Student: The target is an aminoglycoside phosphotransferase domain-containing protein from a Candidatus Rokubacteria bacterium, possibly just one domain of it. Where does the 94-residue minibinder sit?

Target sequence: MPGFSESVTLGEFIRRAKELGVQLRHSPSLAEGPKGLLRFYYLTRGDDRPFVVLPDLRDDRRLEPATILNWCETLDLPKEDFGL

Starting binder: ETVNIDIDVDKQDKKGLIPIKAKRVEVRIFKKEVSVIAIKNIYDKRTGKRKKQKMNVVIYREDFEELVRKYGLQGALKLLVIEGADIVIEMILN

Predicted structure:
């Protein structure tokens, strides 16, 4: 990965996470919550392992470093692979 | 900002075979997002197996604030943990 001069997008995070063995799965609940609090996707490394439920898949959304760290911690990913 | 909050979530599948309980959440507040992290205690009555699973539900800060306005802090947190519990139930049953 070239050195980052810009923040990582959600799409870039997901792509890199998949390369490291993370799965992107569709939420089993497609419509719930009174405002369409959307749970379309989650990231996991396996059935008995911690997972991250994504708020909304906007691939161009840029992630704050603290968010990246939070997700890497949960998914057991090396933060260095995500520009940290 | 990170805070730990006691909650009481008790969720199960339609047949009551996979009870899931969560007693506490860690709430991490970022500039644009809120992360609600729960450790779920899962008891699979079909096998007698017990396990714990960590779940991290991320929601946009403005949406979280709307949930808190409508349901209170406890209600908002319970709704997010229930969403994660539904995912676990689906993973176990499917």
């Amino acid at each position: 990965m070239p050195g980052f001069s810009e923040s990582v997008t959600l799409g870039e995070f997901i792509r890199r996470a998949k390369e490291l063995g993370v799965q992107l799965r569709h939420s089993p609940s497609l419509a719930e919550g009174p405002k369409g609090l959307l749970r379309f996707y989650y990231l996991t490394r396996g059935d008995d392992r911690p997972f991250v439920v994504l708020p909304d898949l906007r691939d161009d959304r840029r992630l704050e470093p603290a968010t990246i760290l939070n997700w890497c911690e949960t998914l057991d990913l090396p933060k260095e692979d995500f520009g940290l | 900002e990170t805070v730990n909050i006691d909650i009481d979530v008790d969720k199960q599948d339609k047949k009551g075979l996979i009870p899931i309980k969560a007693k506490r959440v860690e709430v991490r507040i970022f500039k644009k997002e809120v992360s609600v992290i729960a450790i779920k205690n899962i008891y699979d009555k079909r096998t007698g197996k017990r396990k714990k699973q960590k779940m991290n539900v991320v929601i946009y800060r403005e949406d979280f604030e709307e949930l808190v306005r409508k349901y209170g802090l406890q209600g908002a947190l319970k709704l997010l943990v229930i969403e994660g519990a539904d995912i676990v139930i689906e993973m176990i049953l499917n």

Tutor: It lies along the target strand F51 to V53, reaching nearby loops and the helix bearing T67 and N70. All structures and binding outcomes here are computed, not measured. Binder K54, N56 and V58 pair with that strand through backbone hydrogen bonds. Binder R28, F30, E33 and S35 meet the target helix, while the binder's second helix covers target Y42 and F51.

Student: With that as the baseline, what do the binder substitutions V57K, Y71K and E83Q do?

Tutor: Predicted affinity falls sharply. In the baseline, binder V57 rests against target V53, binder E83 grazes target S27 and S29, and binder Y71 has no consistent partner. The candidate cannot be placed reliably, so there are no new contacts to assign blame with.

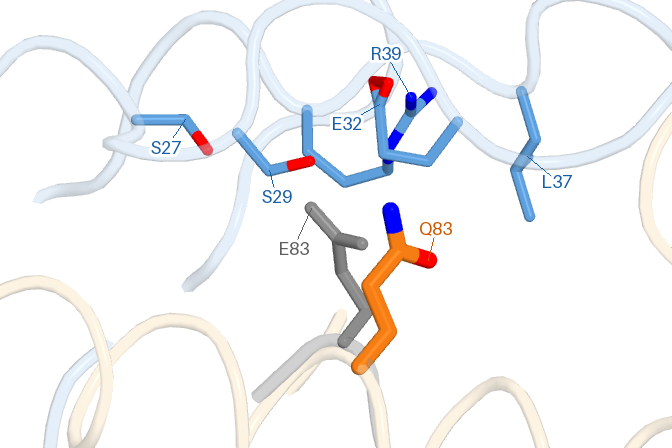
E83Q is overlaid on the earlier pose, with the old side chain gray, the new one orange and target residues, including S27 and S29, blue. Each close-up shows one of several predicted models, with close polar atoms joined by dashes; the text counts only contacts that most of the models share.

Student: What about E83Q alone?

Tutor: Predicted affinity is much higher, and this becomes the baseline. On the binder's second helix, glutamine now lies against target F40, plausibly because a neutral amide suits an aromatic neighbour better than a charged carboxylate. Binder Y60 also gains a hydrogen bond to target D56, and binder M91 reaches target T44, though binder I87 leaves target V53.

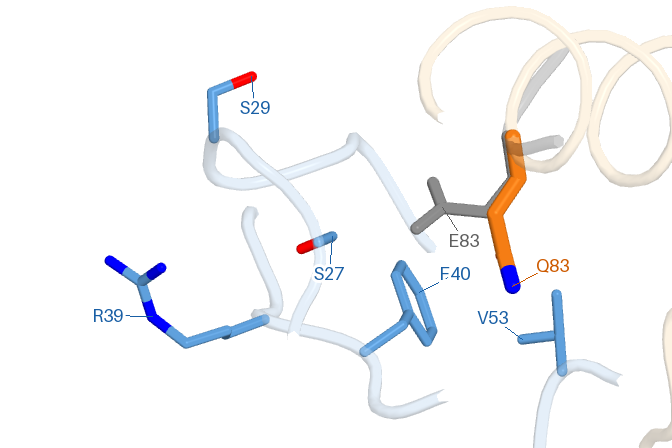
E83Q is shown with target S27, S29, R39 and F40.

Student: How do E33D, V57K and E90S fare?

Tutor: They come out far behind in the prediction, with no dependable pose. Baseline E33 forms a salt bridge with target R61 and a hydrogen bond with target T67, while binder E90 leans on target P28. Both candidates with uncertain poses contain V57K, which makes it a suspect, but neither isolates it.

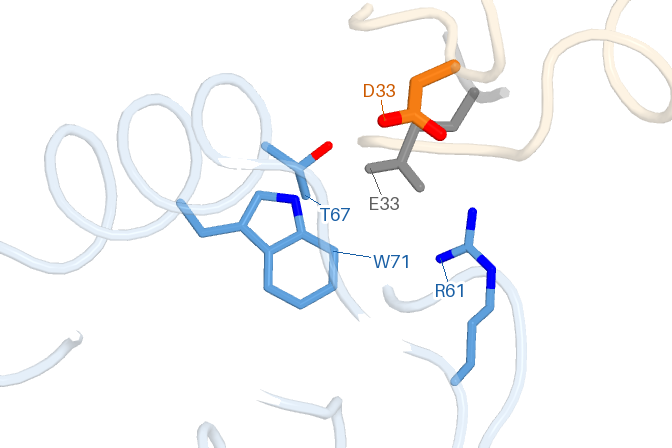
E33D is overlaid on the earlier pose beside target R61, T67 and W71.

Student: And K32D, Q53V and Y71K?

Tutor: Predicted affinity rises, and all three join the baseline. Binder position 53, on the pairing strand, gives up a hydrogen bond to the backbone of target R49 but still contacts target D48 and F51. Valine's preference for strands may compensate. Binder D32 sits near the like-charged target E64, and binder K71 has no regular contact, so neither offers an obvious benefit. The credit belongs to the group.

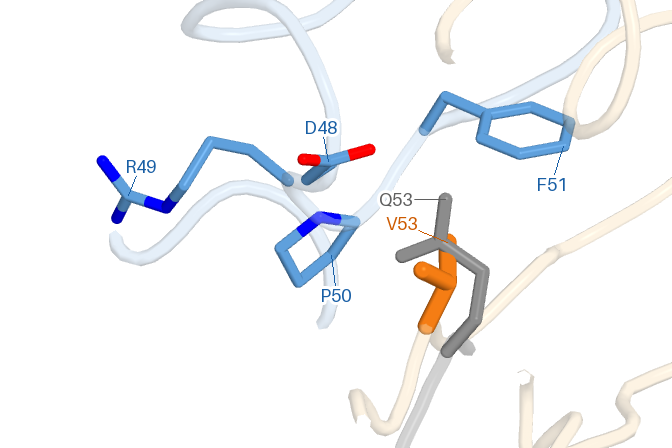
Q53V is shown with target D48, R49, P50 and F51.

Student: What does E62D do?

Tutor: It is predicted to be harmless, with no real gain, so the baseline stays. Neither acid makes lasting contact with the target from this spot on the binder's first helix.

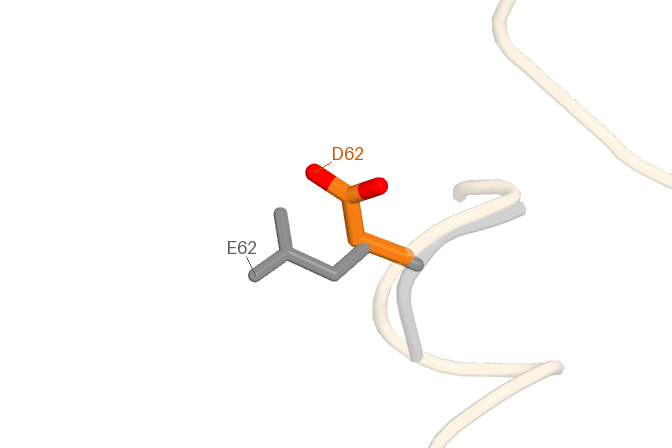
E62D is shown, with no target residue near enough to draw.

Student: Suppose the candidate has N56Y, K71R and I92R.

Tutor: It is far less likely to bind, by the model, and its placement is uncertain. Besides pairing with the target strand, binder N56 fits against target V52 and hydrogen-bonds to target N70 and T74. A bulky tyrosine probably cannot do that job. Binder K71 and I92 have little or no contact, although their substitutions could contribute too.

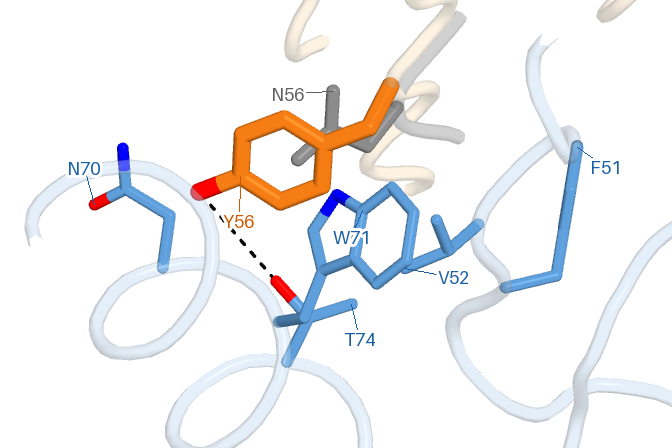
N56Y is shown among target F51, V52, N70, W71 and T74.

Student: What happens with Y60K, Q83M and I92N?

Tutor: Predicted affinity is about the same, and none is kept. Binder Y60 contacts target P55, D56 and R61, hydrogen-bonding to the latter two, whereas lysine only brushes that loop. Binder M83 still meets target F40, and position 92 stays marginal. The contacts don't explain why losing the tyrosine has no net cost.

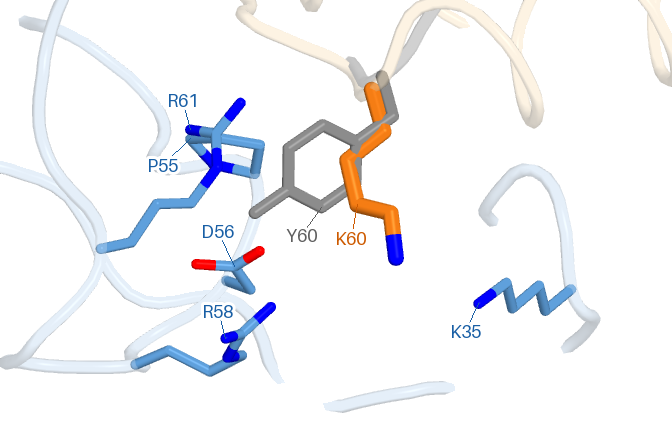
Y60K is shown near target P55, D56, R58 and R61.

Student: And E33D, S35A and Y60F?

Tutor: Together they are predicted to be very harmful. Binder A35 loses serine's hydrogen bond to target N70. Binder F60 lies against target R58 and R61 without tyrosine's hydrogen bonds. Binder D33 keeps its links to target R61 and T67 but sits near the negative E64. Since the previous candidate tolerates losing Y60, the missing serine hydroxyl may matter, though that is an inference.

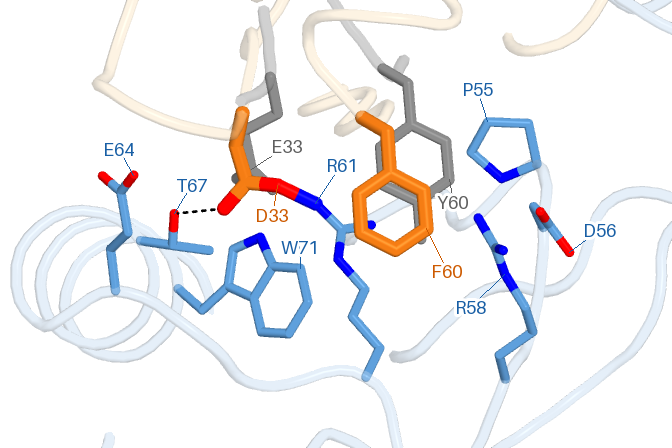
Y60F and E33D are shown with target D56, R58, R61, E64 and T67.

Student: How does K70L do?

Tutor: Predicted affinity is lower. Binder K70, on the first helix, only skims target P34, and leucine has no stable contact. Binder D86 gains a hydrogen bond to target S29, so the contacts give no clear reason for the decline.

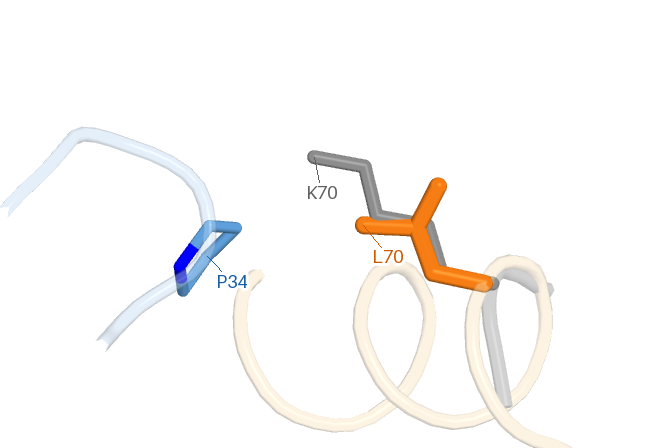
K70L is shown beside target P34.

Student: What about E33D, V57R and E90D?

Tutor: This candidate comes out ahead in the prediction and becomes the baseline. Binder R57 keeps the contact with target V53 and extends to target F40, perhaps because arginine's long stem and flat end suit a greasy, aromatic patch. Binder D33 retains the hydrogen bond to target T67 but loses the salt bridge to R61, and binder D90 still meets target P28. Arginine is a tempting explanation, but it does not arrive alone.

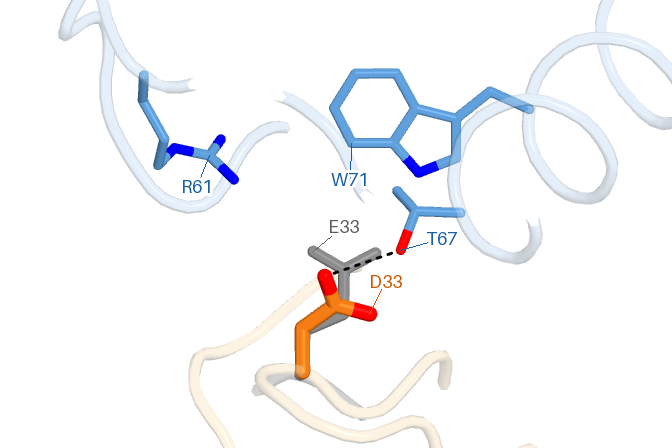
E33D is shown with target R61, T67 and W71.

Student: And R24N, E62D and N94Q?

Tutor: Predicted affinity falls. Binder positions 24 and 62 have no persistent target contact before or after, and the terminal Q94 merely grazes target R25 and D47. That leaves the loss unexplained.

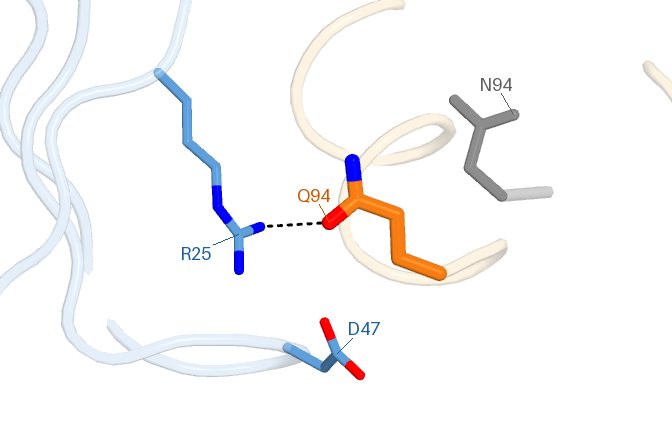
N94Q is shown near target R25 and D47, with the old binder overlaid on the new pose.

Student: What if N94Q comes with I5V and Q74M?

Tutor: That is also less likely to bind than the baseline, by the model. Binder positions 5 and 74 stay out of the interface, and Q94 again brushes target R25 and D47. N94Q is common to both setbacks, but the contacts reveal no mechanism.

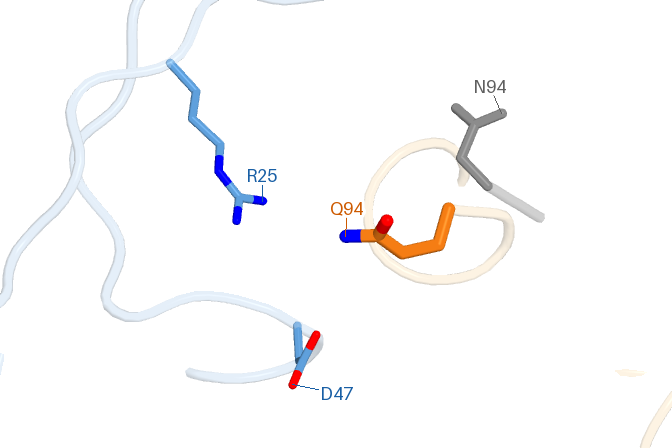
N94Q is shown beside target R25 and D47.

Student: How about V53E, I87W and D90Q?

Tutor: Predicted affinity is far lower, and no trustworthy pose emerges. Binder V53 sits against target D48 and F51, so glutamate there might be repelled by D48. Binder I87 rests on target Y42 and F51, where tryptophan may be too large. D90Q alters the contact point with target P28, and these effects cannot be separated.

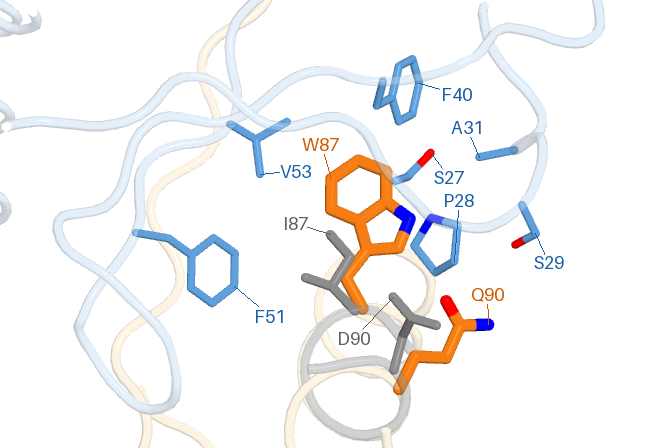
I87W and D90Q are shown with target P28, F40, F51 and V53.

Student: What do M55L, R57I and M91L give?

Tutor: The set is predicted to be harmful. Binder L55 keeps target F51 but loses target V53, and binder positions 57 and 83 both lose target F40. Binder L91 retains target Y42 while trading F51 for R25. New contacts elsewhere, with target L54 and P34, apparently do not make up for thinner coverage of the hydrophobic patch.

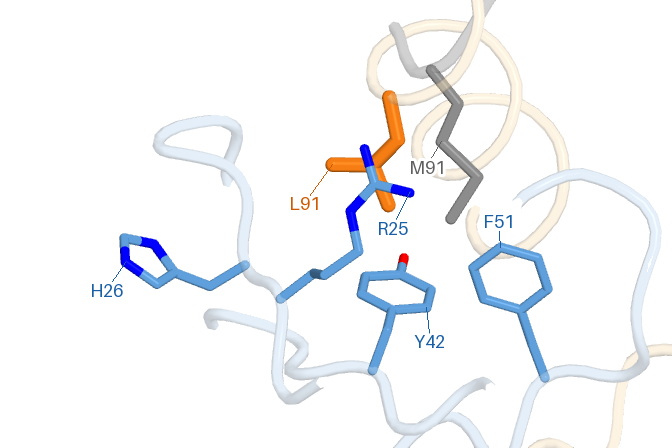
M91L is shown with target R25, Y42 and F51, with the old binder overlaid on the new pose.

Student: And V53A, R57K and V88I?

Tutor: They come out behind in the prediction. The smaller binder A53 keeps target F51 but loses D48, a possible cause. Binder I88 still meets target F51, and binder K57 reaches target F40 and V53 as arginine does. Lysine can therefore fit here, so simple intolerance of its charge does not explain the earlier V57K candidates.

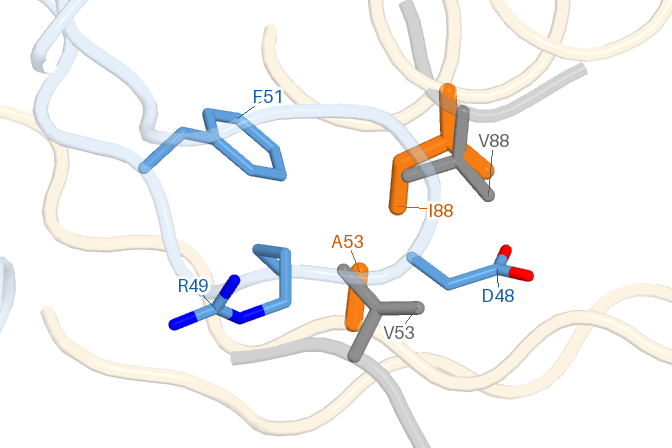
V53A and V88I are shown with target D48, R49 and F51.

Student: What does I5V do by itself?

Tutor: Predicted affinity is essentially unchanged, and the baseline stays. Neither side chain engages the target from the binder's first strand. This suggests that the earlier loss involving I5V owes more to Q74M or N94Q.

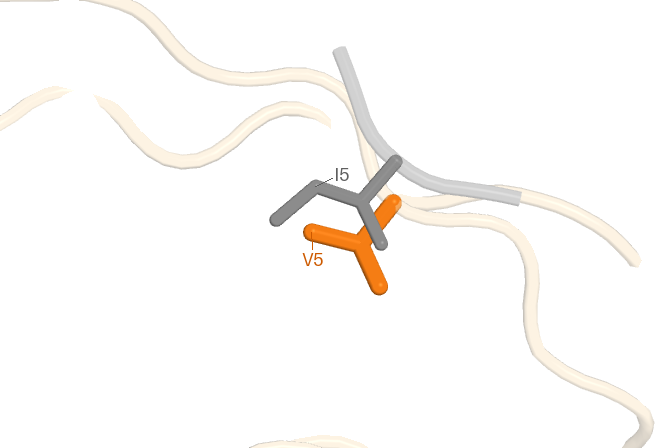
I5V is shown, with no target residue within drawing range.

Student: And F30M?

Tutor: Predicted affinity falls steeply. Binder F30, in a loop, lies on target A66 and N70, whereas methionine contacts target E64 instead. Binder R28 loses its salt bridge to target E73, binder S35 its hydrogen bond to target N70, and binder N56 its packing against target T74. The ring seems to hold this whole region in place on the target helix.

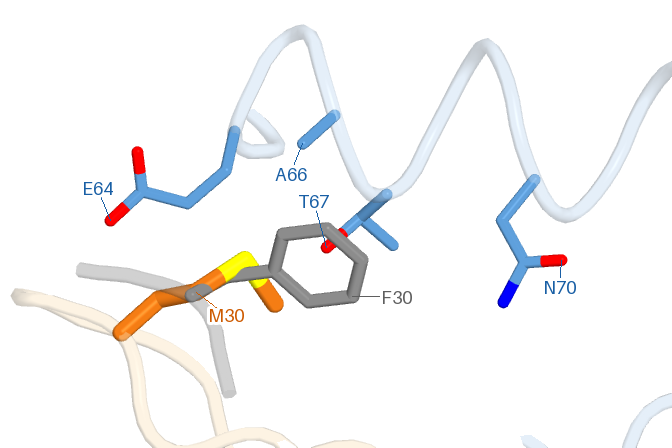
F30M is shown with target E64, A66, T67 and N70.

Student: What about Q83Y?

Tutor: It comes out level in the prediction and is not kept. Tyrosine retains target F40 and adds A31, while binder M91 gains target T44. Glutamine, tyrosine and, in combination, methionine all serve here, suggesting that an uncharged side chain reaching F40 matters more than extra bulk.

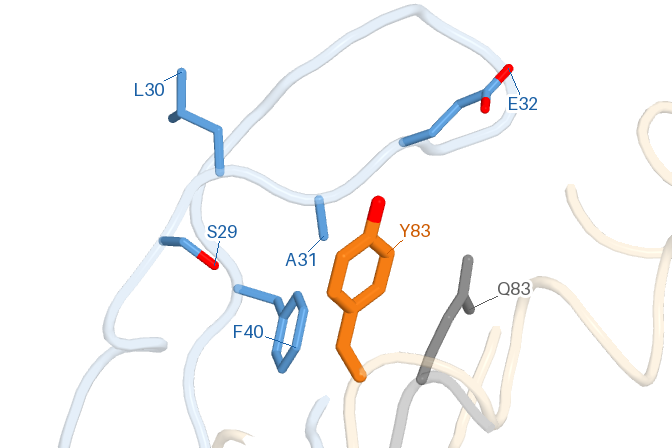
Q83Y is shown with target S29, A31 and F40.

Student: Which design is best overall?

Tutor: The one carrying K32D, E33D, Q53V, V57R, Y71K, E83Q and E90D. Its predicted affinity is much higher than the starting binder's, and its interface is modelled with confidence.

Final binder: ETVNIDIDVDKQDKKGLIPIKAKRVEVRIFKDDVSVIAIKNIYDKRTGKRKKVKMNRVIYREDFEELVRKKGLQGALKLLVIQGADIVIDMILN

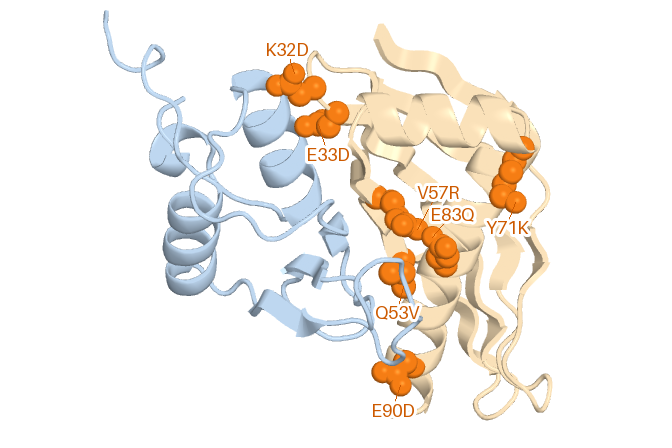
The whole final complex shows the target in pale blue and the binder in pale orange, with side chains that differ from the start as orange spheres.

Student: So what does this target want from a binder?

Tutor: The predictions favor a strand paired with target F51 to V53, with binder N56 also hydrogen-bonding to the target helix. Against that helix, they favor an aromatic ring at binder position 30, supported by the polar contacts of R28, S35 and an acid at 33.

Over target F40, Y42, F51 and V53, they favor nonpolar binder residues V53, M55, I87, V88 and M91, a long arginine at 57 and an uncharged residue at 83. The evidence is cleanest for positions 30 and 83, where single substitutions have large effects. The rest depends on contacts and grouped substitutions.

The predictions argue against glutamate at binder position 83, methionine at 30 and leucine at 70. More tentatively, they discourage bulky rings at 56 or 87, an acid at 53 and removing the hydroxyl at 35.